Student: The target is the cyclic di-GMP phosphodiesterase response regulator RpfG from Clostridia: MSVAPEAAALLERLRNHSMTTYQHSCNVGNLASALAEGLGMQQDEVNVITLGGLLHDIGKVRVRTSILHKAARLTPAEWEVMRRHPDFGVQILATLEKFDIIEPLVAYHHERWDGKGYYGLEGNDIPLGARIIALADAFDAMTSSRAYQYSKNLQDGIQELATGAGKQFDPRLVELFFDIMPAVLKRNSRRAS

The starting nanobody, numbered sequentially along its chain, is: EVQLVESGGGLVQPGRSLTLSCAASGFTVSRNVMGWYRQAPGKQRELVAAIYGSDTYYADSVKGRFTISRDNAKNSIYLQMNSLRPEDTALYYCAIIQLGYPYYDDDDDYNYWGQGTQVTVSS

Predicted complex (target, then binder):
């Protein structure tokens, strides 16, 4: 990817701002890559979706860490700021001119299959890469231990994805995720050993 | 075994130049995103320069003064640092940049790192 040096710089900026957001973004990139591969996408398409996953939360560099890491519920004002991170992300990427191919993925990663997301896109009007990233993002958030009181075990995460199929998530992508999940877990077990 | 060995650091006066070198083994530098990071005491780590294929990145603070390069035959990367300033004082690390993908033998950071070489710019 010709943008890899600039992507590395953006990820370093994210890491310096919030280590937990950076780690989450790396996990989402990895999961999004596995889903794109499972769909049989060409390597260059897989690379685009991977990059979108890695950078989906880059806009959070413009959200104060007091909001990002708040243990309590966000106030309405804080939530308005948090809700802007896809817009902030697109703004950051647009200044670099090399990331136009992933900008829709960042813009729409909070869209819901049922049309109740941030921009109101629904179903197949949501870019496929954004649908992939939305699923990966939600799964990592549910199974991660980034905030111990909000962590969910693997089984709870699977149940939430199944419940959300056809509502929050593209039902075909949920089905695919369940088909590839044993291979994804096996791939990660080498790291744990 | 992946190894990155930095060299070329030292004490220099402002306005002078240094060249940092990073010799790599256990992988091919031309197939990877390679970079130079720096960190001064009490400061955040900073990506200074990166290279992949013919594409480069430079931090604004060093643009026009520093040049990253790669020698595929020696499996090495370099950082030419010109017009050095006291604020360039830091420990400089060579890295294989993984863009967030997990890799074996790295528990908390997805990059592979060298041990670093100190650059001190003072009169």
């Amino acid at each position: 990817m010709s943008v890899a040096p600039e992507a590395a710089a953006l990820l370093e900026r994210l890491r310096n701002h919030s280590m937990t957001t950076y780690q989450h973004s790396c996990n989402v990139g990895n999961l999004a890559s596995a889903l794109a591969e499972g769909l049989g996408m060409q390597q260059d398409e897989v690379n685009v979706i991977t990059l979108g996953g890695l950078l989906h939360d880059i806009g959070k560099v413009r959200v104060r860490t007091s909001i990002l890491h708040k243990a309590a519920r966000l106030t309405p004002a804080e939530w308005e700021v948090m809700r802007r991170h896809p817009d902030f992300g697109v703004q950051i990427l647009a200044t670099l001119e090399k990331f136009d191919i992933i900008e829709p993925l960042v813009a729409y990663h909070h869209e819901r299959w049922d049309g109740k997301g941030y921009y109101g896109l629904e179903g197949n009007d949501i870019p496929l890469g954004a649908r992939i990233i939305a699923l990966a993002d939600a799964f990592d958030a549910m199974t991660s231990s980034r905030a111990y009181q909000y962590s969910k075990n693997l089984q709870d995460g699977i149940q939430e994805l199944a419940t959300g199929a056809g509502k929050q998530f593209d039902p075909r992508l949920v089905e695919l995720f369940f088909d590839i999940m044993p291979a994804v877990l096996k791939r990660n077990s080498r790291r744990a050993s | 075994e992946v190894q990155l060995v930095e060299s070329g650091g030292g004490l220099v006066q402002p306005g002078r130049s240094l060249t940092l070198s990073c010799a790599a083994s256990g992988f091919t530098v031309s197939r990877n995103v390679m970079g130079w990071y720096r960190q001064a005491p009490g400061k955040q780590r900073e990506l200074v320069a990166a290279i992949y294929g013919s594409d480069t990145y430079y931090a604004d603070s060093v643009k026009g003064r520093f040049t990253i390069s790669r020698d595929n035959a020696k499996n090495s990367i370099y950082l030419q640092m010109n017009s050095l300033r006291p604020e360039d004082t830091a420990l400089y690390y060579c890295a294989i940049i993984q863009l967030g993908y997990p890799y074996y033998d790295d528990d908390d950071d997805y990059n592979y790192w060298g041990q670093g070489t100190q650059v001190t710019v003072s009169s």

Tutor: All the structures and binding outcomes we discuss are computed predictions, not measurements.

Student: Will Ile51Lys with Leu99Val let the binder engage the target more strongly?

Tutor: No, far less strongly, the prediction says. Leu99 in CDR3 rests against the target's helical Ala4 and Ala8, while Ile51 in CDR2 only grazes its Pro5. The mutant has no reliable pose, so either the shorter valine or the new charge could be responsible.

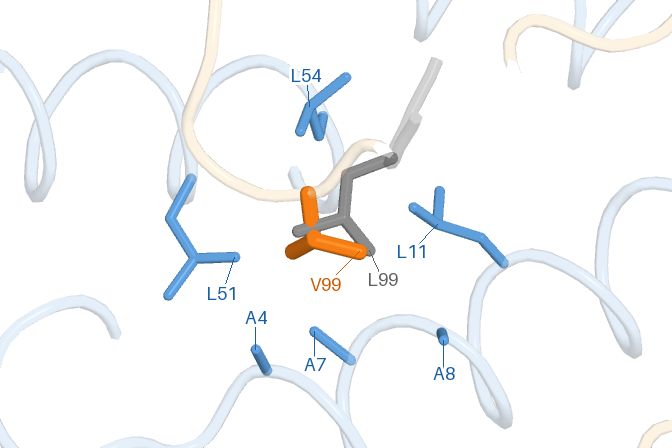
Leu99Val is shown near target Ala4, Ala8 and Leu11, with the old side chain gray, the new one orange and target residues blue. Each close-up shows one of several predicted models, with close polar atoms joined by dashes; the text follows the consensus of the predictions, so the two can differ.

Student: What would you anticipate from Ile51Val with Tyr103Glu?

Tutor: A steep predicted decline, with no dependable placement of the binder. Ile51 hardly reaches the target and Tyr103 has no stable partner there, so the contacts don't explain it.

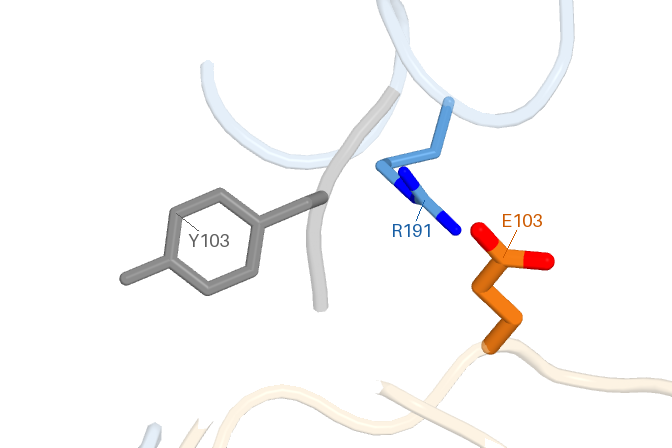
Tyr103Glu is overlaid on the earlier pose near target Arg191.

Student: Would Ile97Tyr with Gly100Tyr be a step backward?

Tutor: Yes, modelled binding worsens greatly and the pose becomes uncertain. In CDR3, Ile97 sits against target Ala8, and Gly100 brushes target Cys26 and Leu54. There may be too little room for one or both rings.

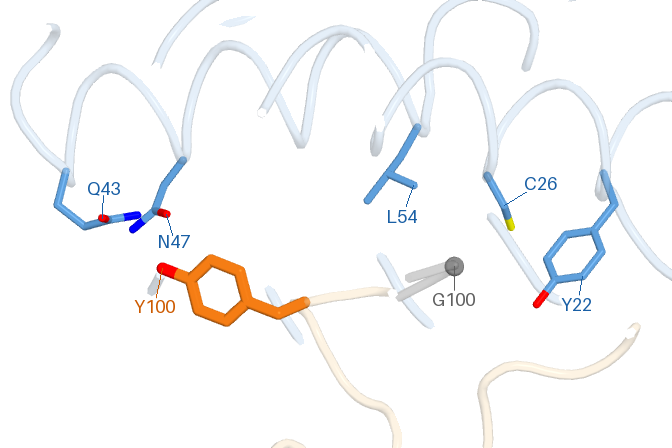
Gly100Tyr is overlaid on the earlier pose near target Tyr22, Cys26 and Leu54.

Student: Is Ile97Trp with Leu99Met beneficial, detrimental or neutral?

Tutor: Severely detrimental in the prediction, with no convincing pose. The original side chains together cover target Ala4 and Ala8. Both replacements are hydrophobic too, which suggests that shape matters here.

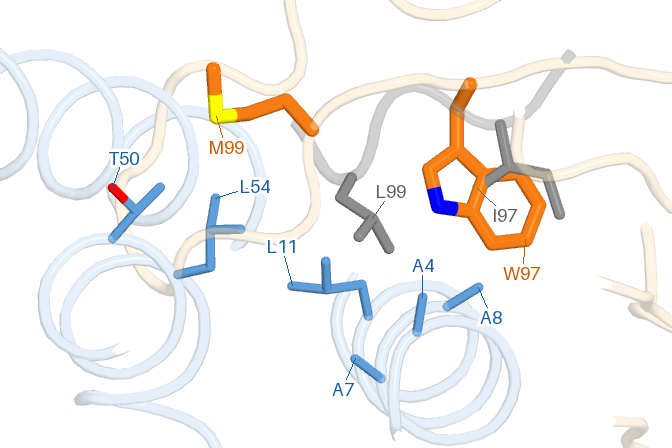
Ile97Trp and Leu99Met are overlaid on the earlier pose near target Ala4, Ala8 and Leu11.

Student: Is Ile97Glu with Asp107Ser a gain, a loss or neutral?

Tutor: A large predicted loss, leaving the binder without a clear position. Asp107 has no lasting target contact in the starting design. Putting a charge against the methyl group of target Ala8 is a plausible cost, though the mutations aren't separated.

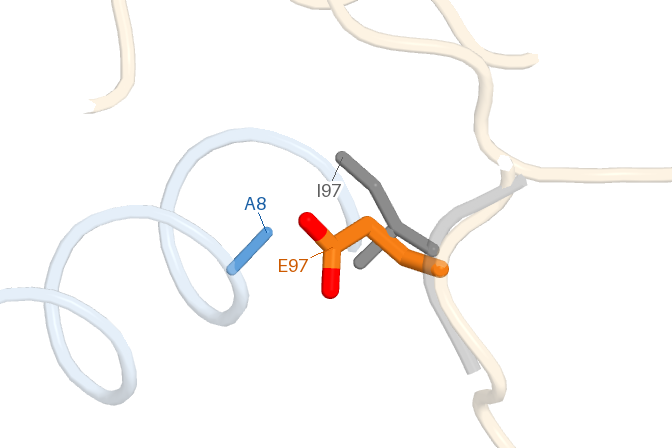
Ile97Glu is overlaid on the earlier pose beside target Ala8.

Student: Will Tyr110Asp alone make the binder hold on more strongly?

Tutor: No, it is expected to bind much less strongly. This CDR3 ring lies against the target's helical Tyr22 and Cys26. A short, charged aspartate probably cannot replace that broad surface, and no trustworthy pose emerges.

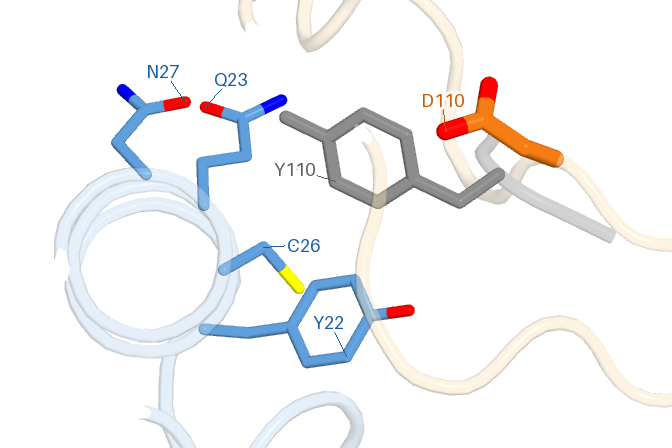
Tyr110Asp is shown with target Tyr22, Gln23, Cys26 and Asn27.

Student: What should I expect from Tyr52Leu with Ile97Leu?

Tutor: A sharp decline in computed binding. Tyr52 in CDR2 covers target Met1, Ala4 and Pro5, and Ile97 meets target Ala8. Losing the ring or moving the branch point could spoil the fit, but the mutant's pose is too uncertain to tell.

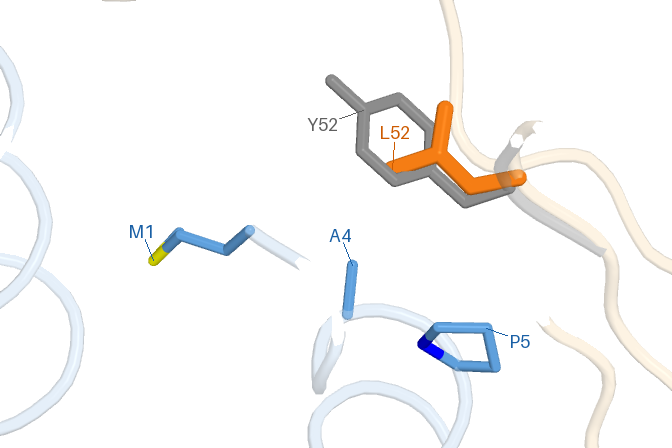
Tyr52Leu is overlaid on the earlier pose near target Met1, Ala4 and Pro5.

Student: Would Arg31Phe with Tyr101Gln set the binder back?

Tutor: No, it is a predicted step forward and becomes the best design so far. Tyr101 only skims target Asn30, whereas Gln101 rests on target Cys26, hydrogen-bonds to Asn27 and makes a backbone hydrogen bond with Asn30. A slim amide seems to suit this polar stretch. Binder position 31 has no steady contact either way, though it could contribute indirectly.

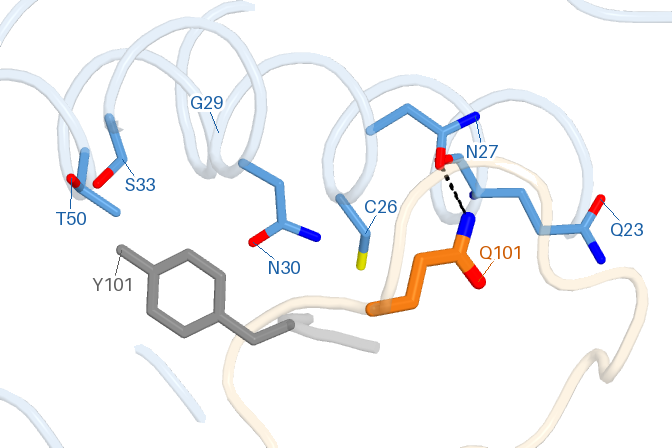
Tyr101Gln is shown with target Cys26, Asn27 and Asn30.

Student: On that new design, is Asp55Glu with Tyr57Trp beneficial, detrimental or neutral?

Tutor: Neutral in the prediction, so neither is kept. Glu55 retains contact with target Ser2 and Pro5 and adds a salt bridge to target Lys98. Trp57 adds target Glu6 to its neighbors Pro5 and Ala9. Extra contacts need not improve a design.

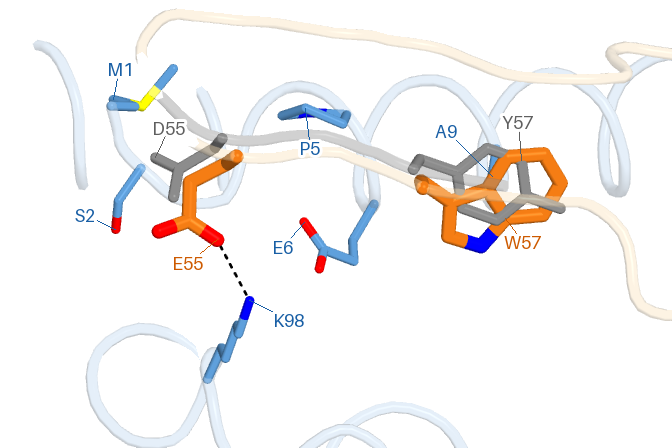
Asp55Glu and Tyr57Trp are shown with target Ser2, Pro5, Glu6, Ala9 and Lys98.

Student: How would you label Ile97Trp by itself: gain, loss or neutral?

Tutor: A heavy loss in modelled binding, with no settled pose. This isolates position 97, where isoleucine fits against target Ala8 and the indole is probably too bulky.

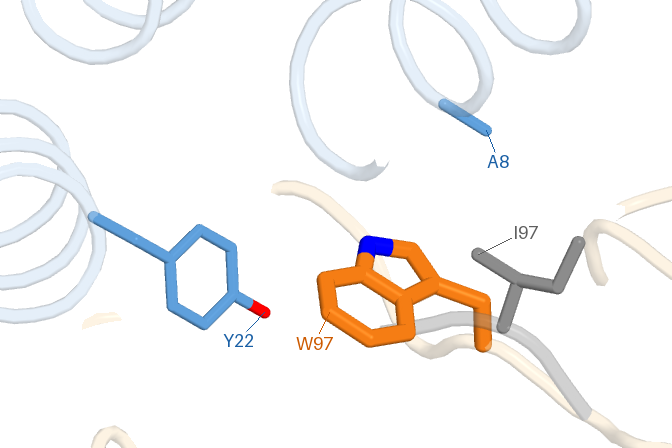
Ile97Trp is overlaid on the earlier pose near target Ala8 and Tyr22.

Student: Will Tyr52Val with Asp108Leu strengthen the binder's grip?

Tutor: No, predicted binding is far weaker and the placement unreliable. In the best design so far, Tyr52 touches target Ala4 and Pro5, and Asp108 touches target Met19. Valine may be too short to replace the ring, but the new leucine could also be at fault.

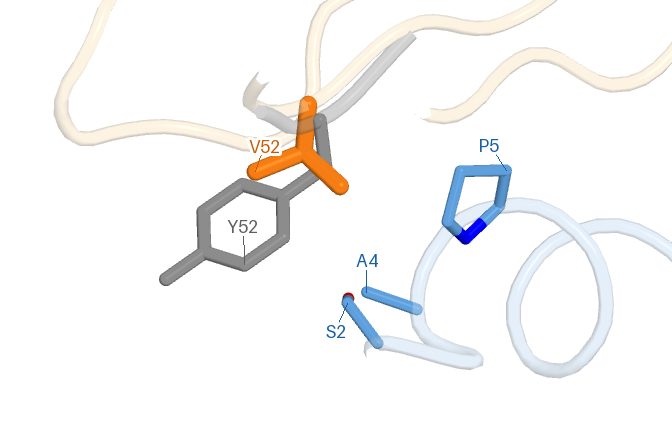
Tyr52Val is overlaid on the earlier pose near target Ser2, Ala4 and Pro5.

Student: What outcome would you anticipate for Tyr52Phe with Ser54Asp?

Tutor: A large computed decline. Yet Phe52 still meets target Ala4 and Pro5, position 54 has no stable contact before or after, and binder Leu47 gains contact with target Glu12. These contacts don't account for the result.

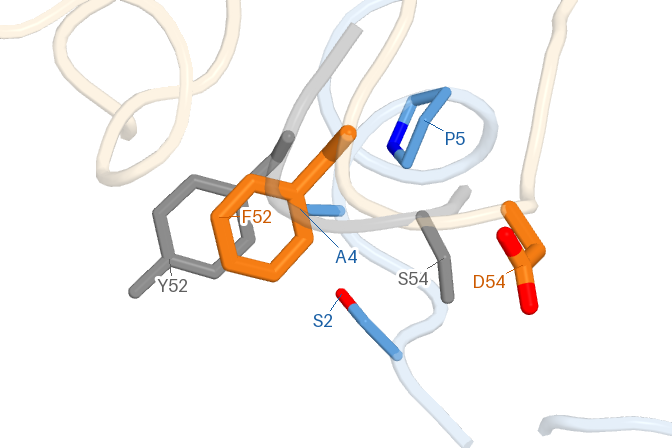
Tyr52Phe and Ser54Asp are shown with target Ser2, Ala4 and Pro5.

Student: Would Gln101Gly with Tyr103Trp be a step backward?

Tutor: No, the prediction is more like standing still, and neither is kept. Gly101 loses glutamine's hydrogen bonds. Tyr103, which by now touches target Asn27 and Phe139 and has a backbone hydrogen bond with Asn188, gives way to a tryptophan against target Arg187. New links may compensate: a salt bridge from binder Asp105 to target Arg190, and a backbone hydrogen bond between binder Asp107 and target Gln23.

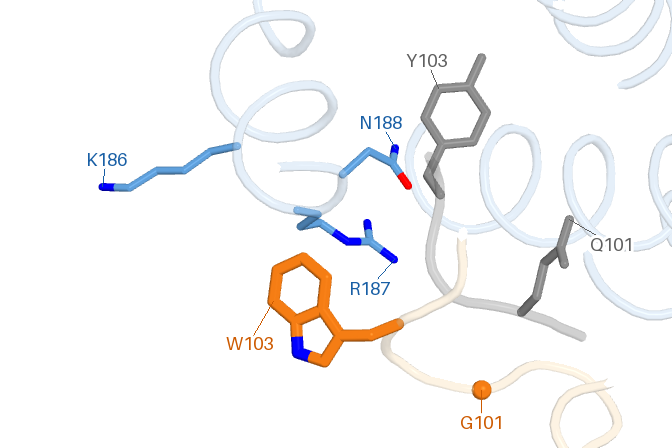
Gln101Gly and Tyr103Trp are shown with target Lys186, Arg187 and Asn188, the old binder overlaid on the new pose.

Student: Which label fits Ile51Val with Tyr103Phe: beneficial, detrimental or neutral?

Tutor: Beneficial, as modelled, and both are carried forward. Phe103 lies against target Tyr22, Gln23 and Cys26, with a backbone hydrogen bond to Asn27. Shedding the hydroxyl may let the ring settle onto this helix. Val51, like isoleucine, just grazes target Pro5, but its share is unknown.

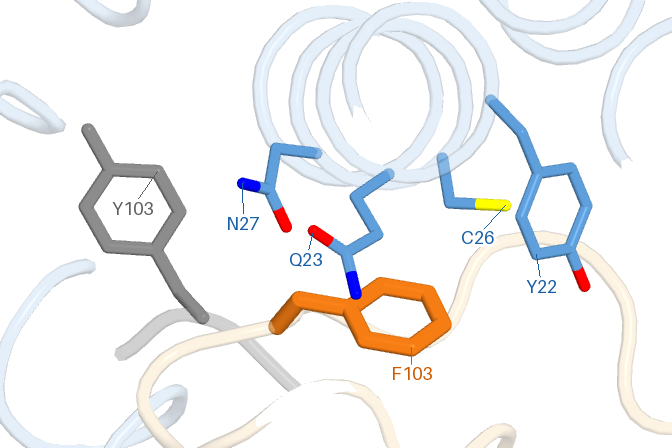
Tyr103Phe is shown with target Tyr22, Gln23, Cys26 and Asn27, the old binder overlaid on the new pose.

Student: Is Val51Ile with Leu99Glu a gain, a loss or neutral?

Tutor: A major predicted loss, without a credible pose. Earlier designs tolerate Ile51, so suspicion falls on Glu99, which would bring a charge to the target's nonpolar Ala4 and Ala8.

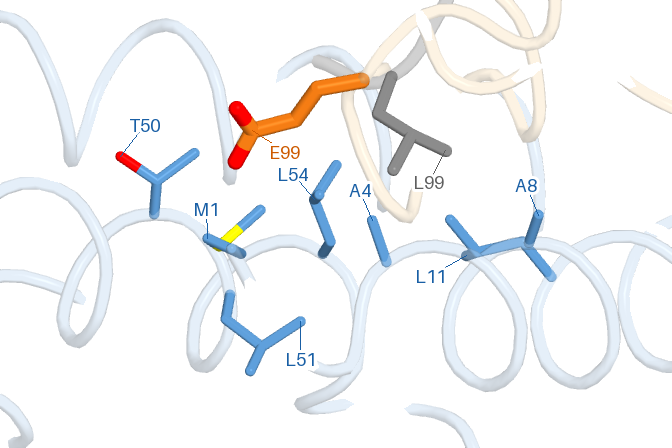
Leu99Glu is overlaid on the earlier pose near target Ala4, Ala8 and Leu11.

Student: Will Val33Leu let the binder engage more strongly?

Tutor: Yes, more strongly in the prediction, and it is kept. Valine in CDR1 scarcely reaches target Ala4, while the longer leucine nestles against Ala4 and Pro5, probably filling a gap. Binder Tyr57 also picks up target Glu6, and binder Asp107 gains a backbone hydrogen bond with target Gln23.

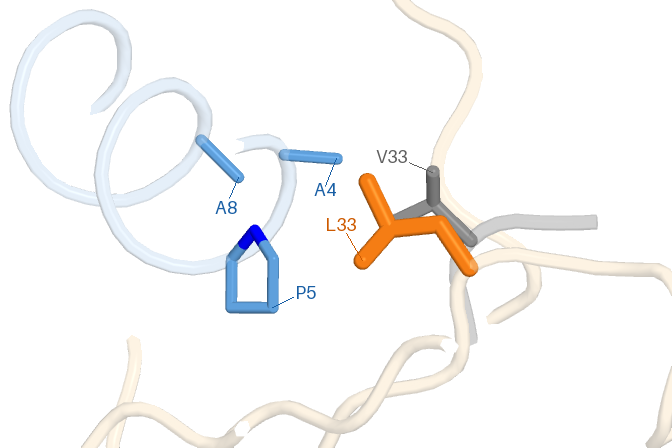
Val33Leu is shown with target Ala4, Pro5 and Ala8.

Student: What would you expect from Tyr57Glu with Phe103Tyr?

Tutor: A steep fall in predicted binding, with no well-defined pose. Tyr57 covers target Pro5, Glu6 and Ala9, so glutamate would remove a ring and might repel Glu6. Restoring the hydroxyl at 103 may also disturb that ring's seat on target Tyr22 and Cys26.

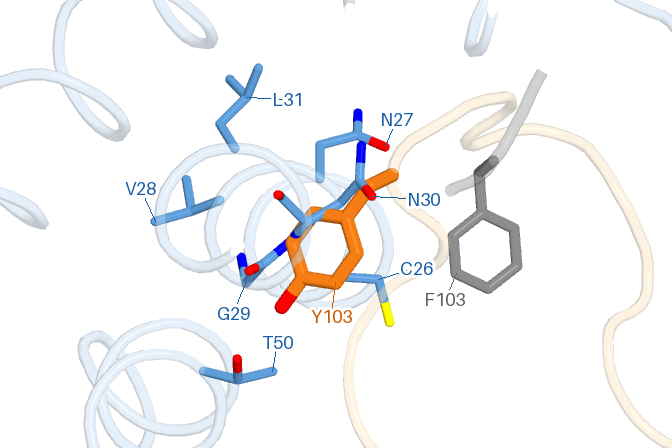
Phe103Tyr is overlaid on the earlier pose near target Cys26, Asn27 and Asn30.

Student: Which design is best overall?

Tutor: The one carrying Arg31Phe, Val33Leu, Ile51Val, Tyr101Gln and Tyr103Phe. It has a confidently modelled interface and is predicted to bind far better than the start: EVQLVESGGGLVQPGRSLTLSCAASGFTVSFNLMGWYRQAPGKQRELVAAVYGSDTYYADSVKGRFTISRDNAKNSIYLQMNSLRPEDTALYYCAIIQLGQPFYDDDDDYNYWGQGTQVTVSS

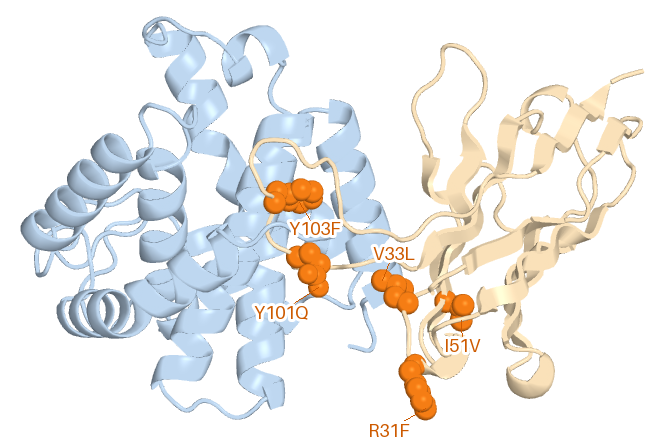
The final complex shows the target pale blue and the binder pale orange, with side chains that differ from the start as orange spheres.

Student: So what does this target want from a binder?

Tutor: The predictions favor close, nonpolar packing around target Ala4, Pro5, Ala8 and Ala9, from binder Leu33, Ile97 and Leu99 and rings at 52 and 57. Tyrosine is the safest choice at 52. Along the target helix from Tyr22 to Asn30, they favor designs with Phe103 and Gln101, although each arrives with another mutation and Gln101 is no longer a main contact in the final design. In the unchanged framework, Arg45 forms a salt bridge with target Glu12, and Gln44 hydrogen-bonds to the backbone of target Asn16.

The predictions argue against tryptophan at binder position 97 and, in the starting design, aspartate at 110. Paired mutations also suggest avoiding negative charge at 57, 97 and 99, and smaller aliphatic side chains at 52.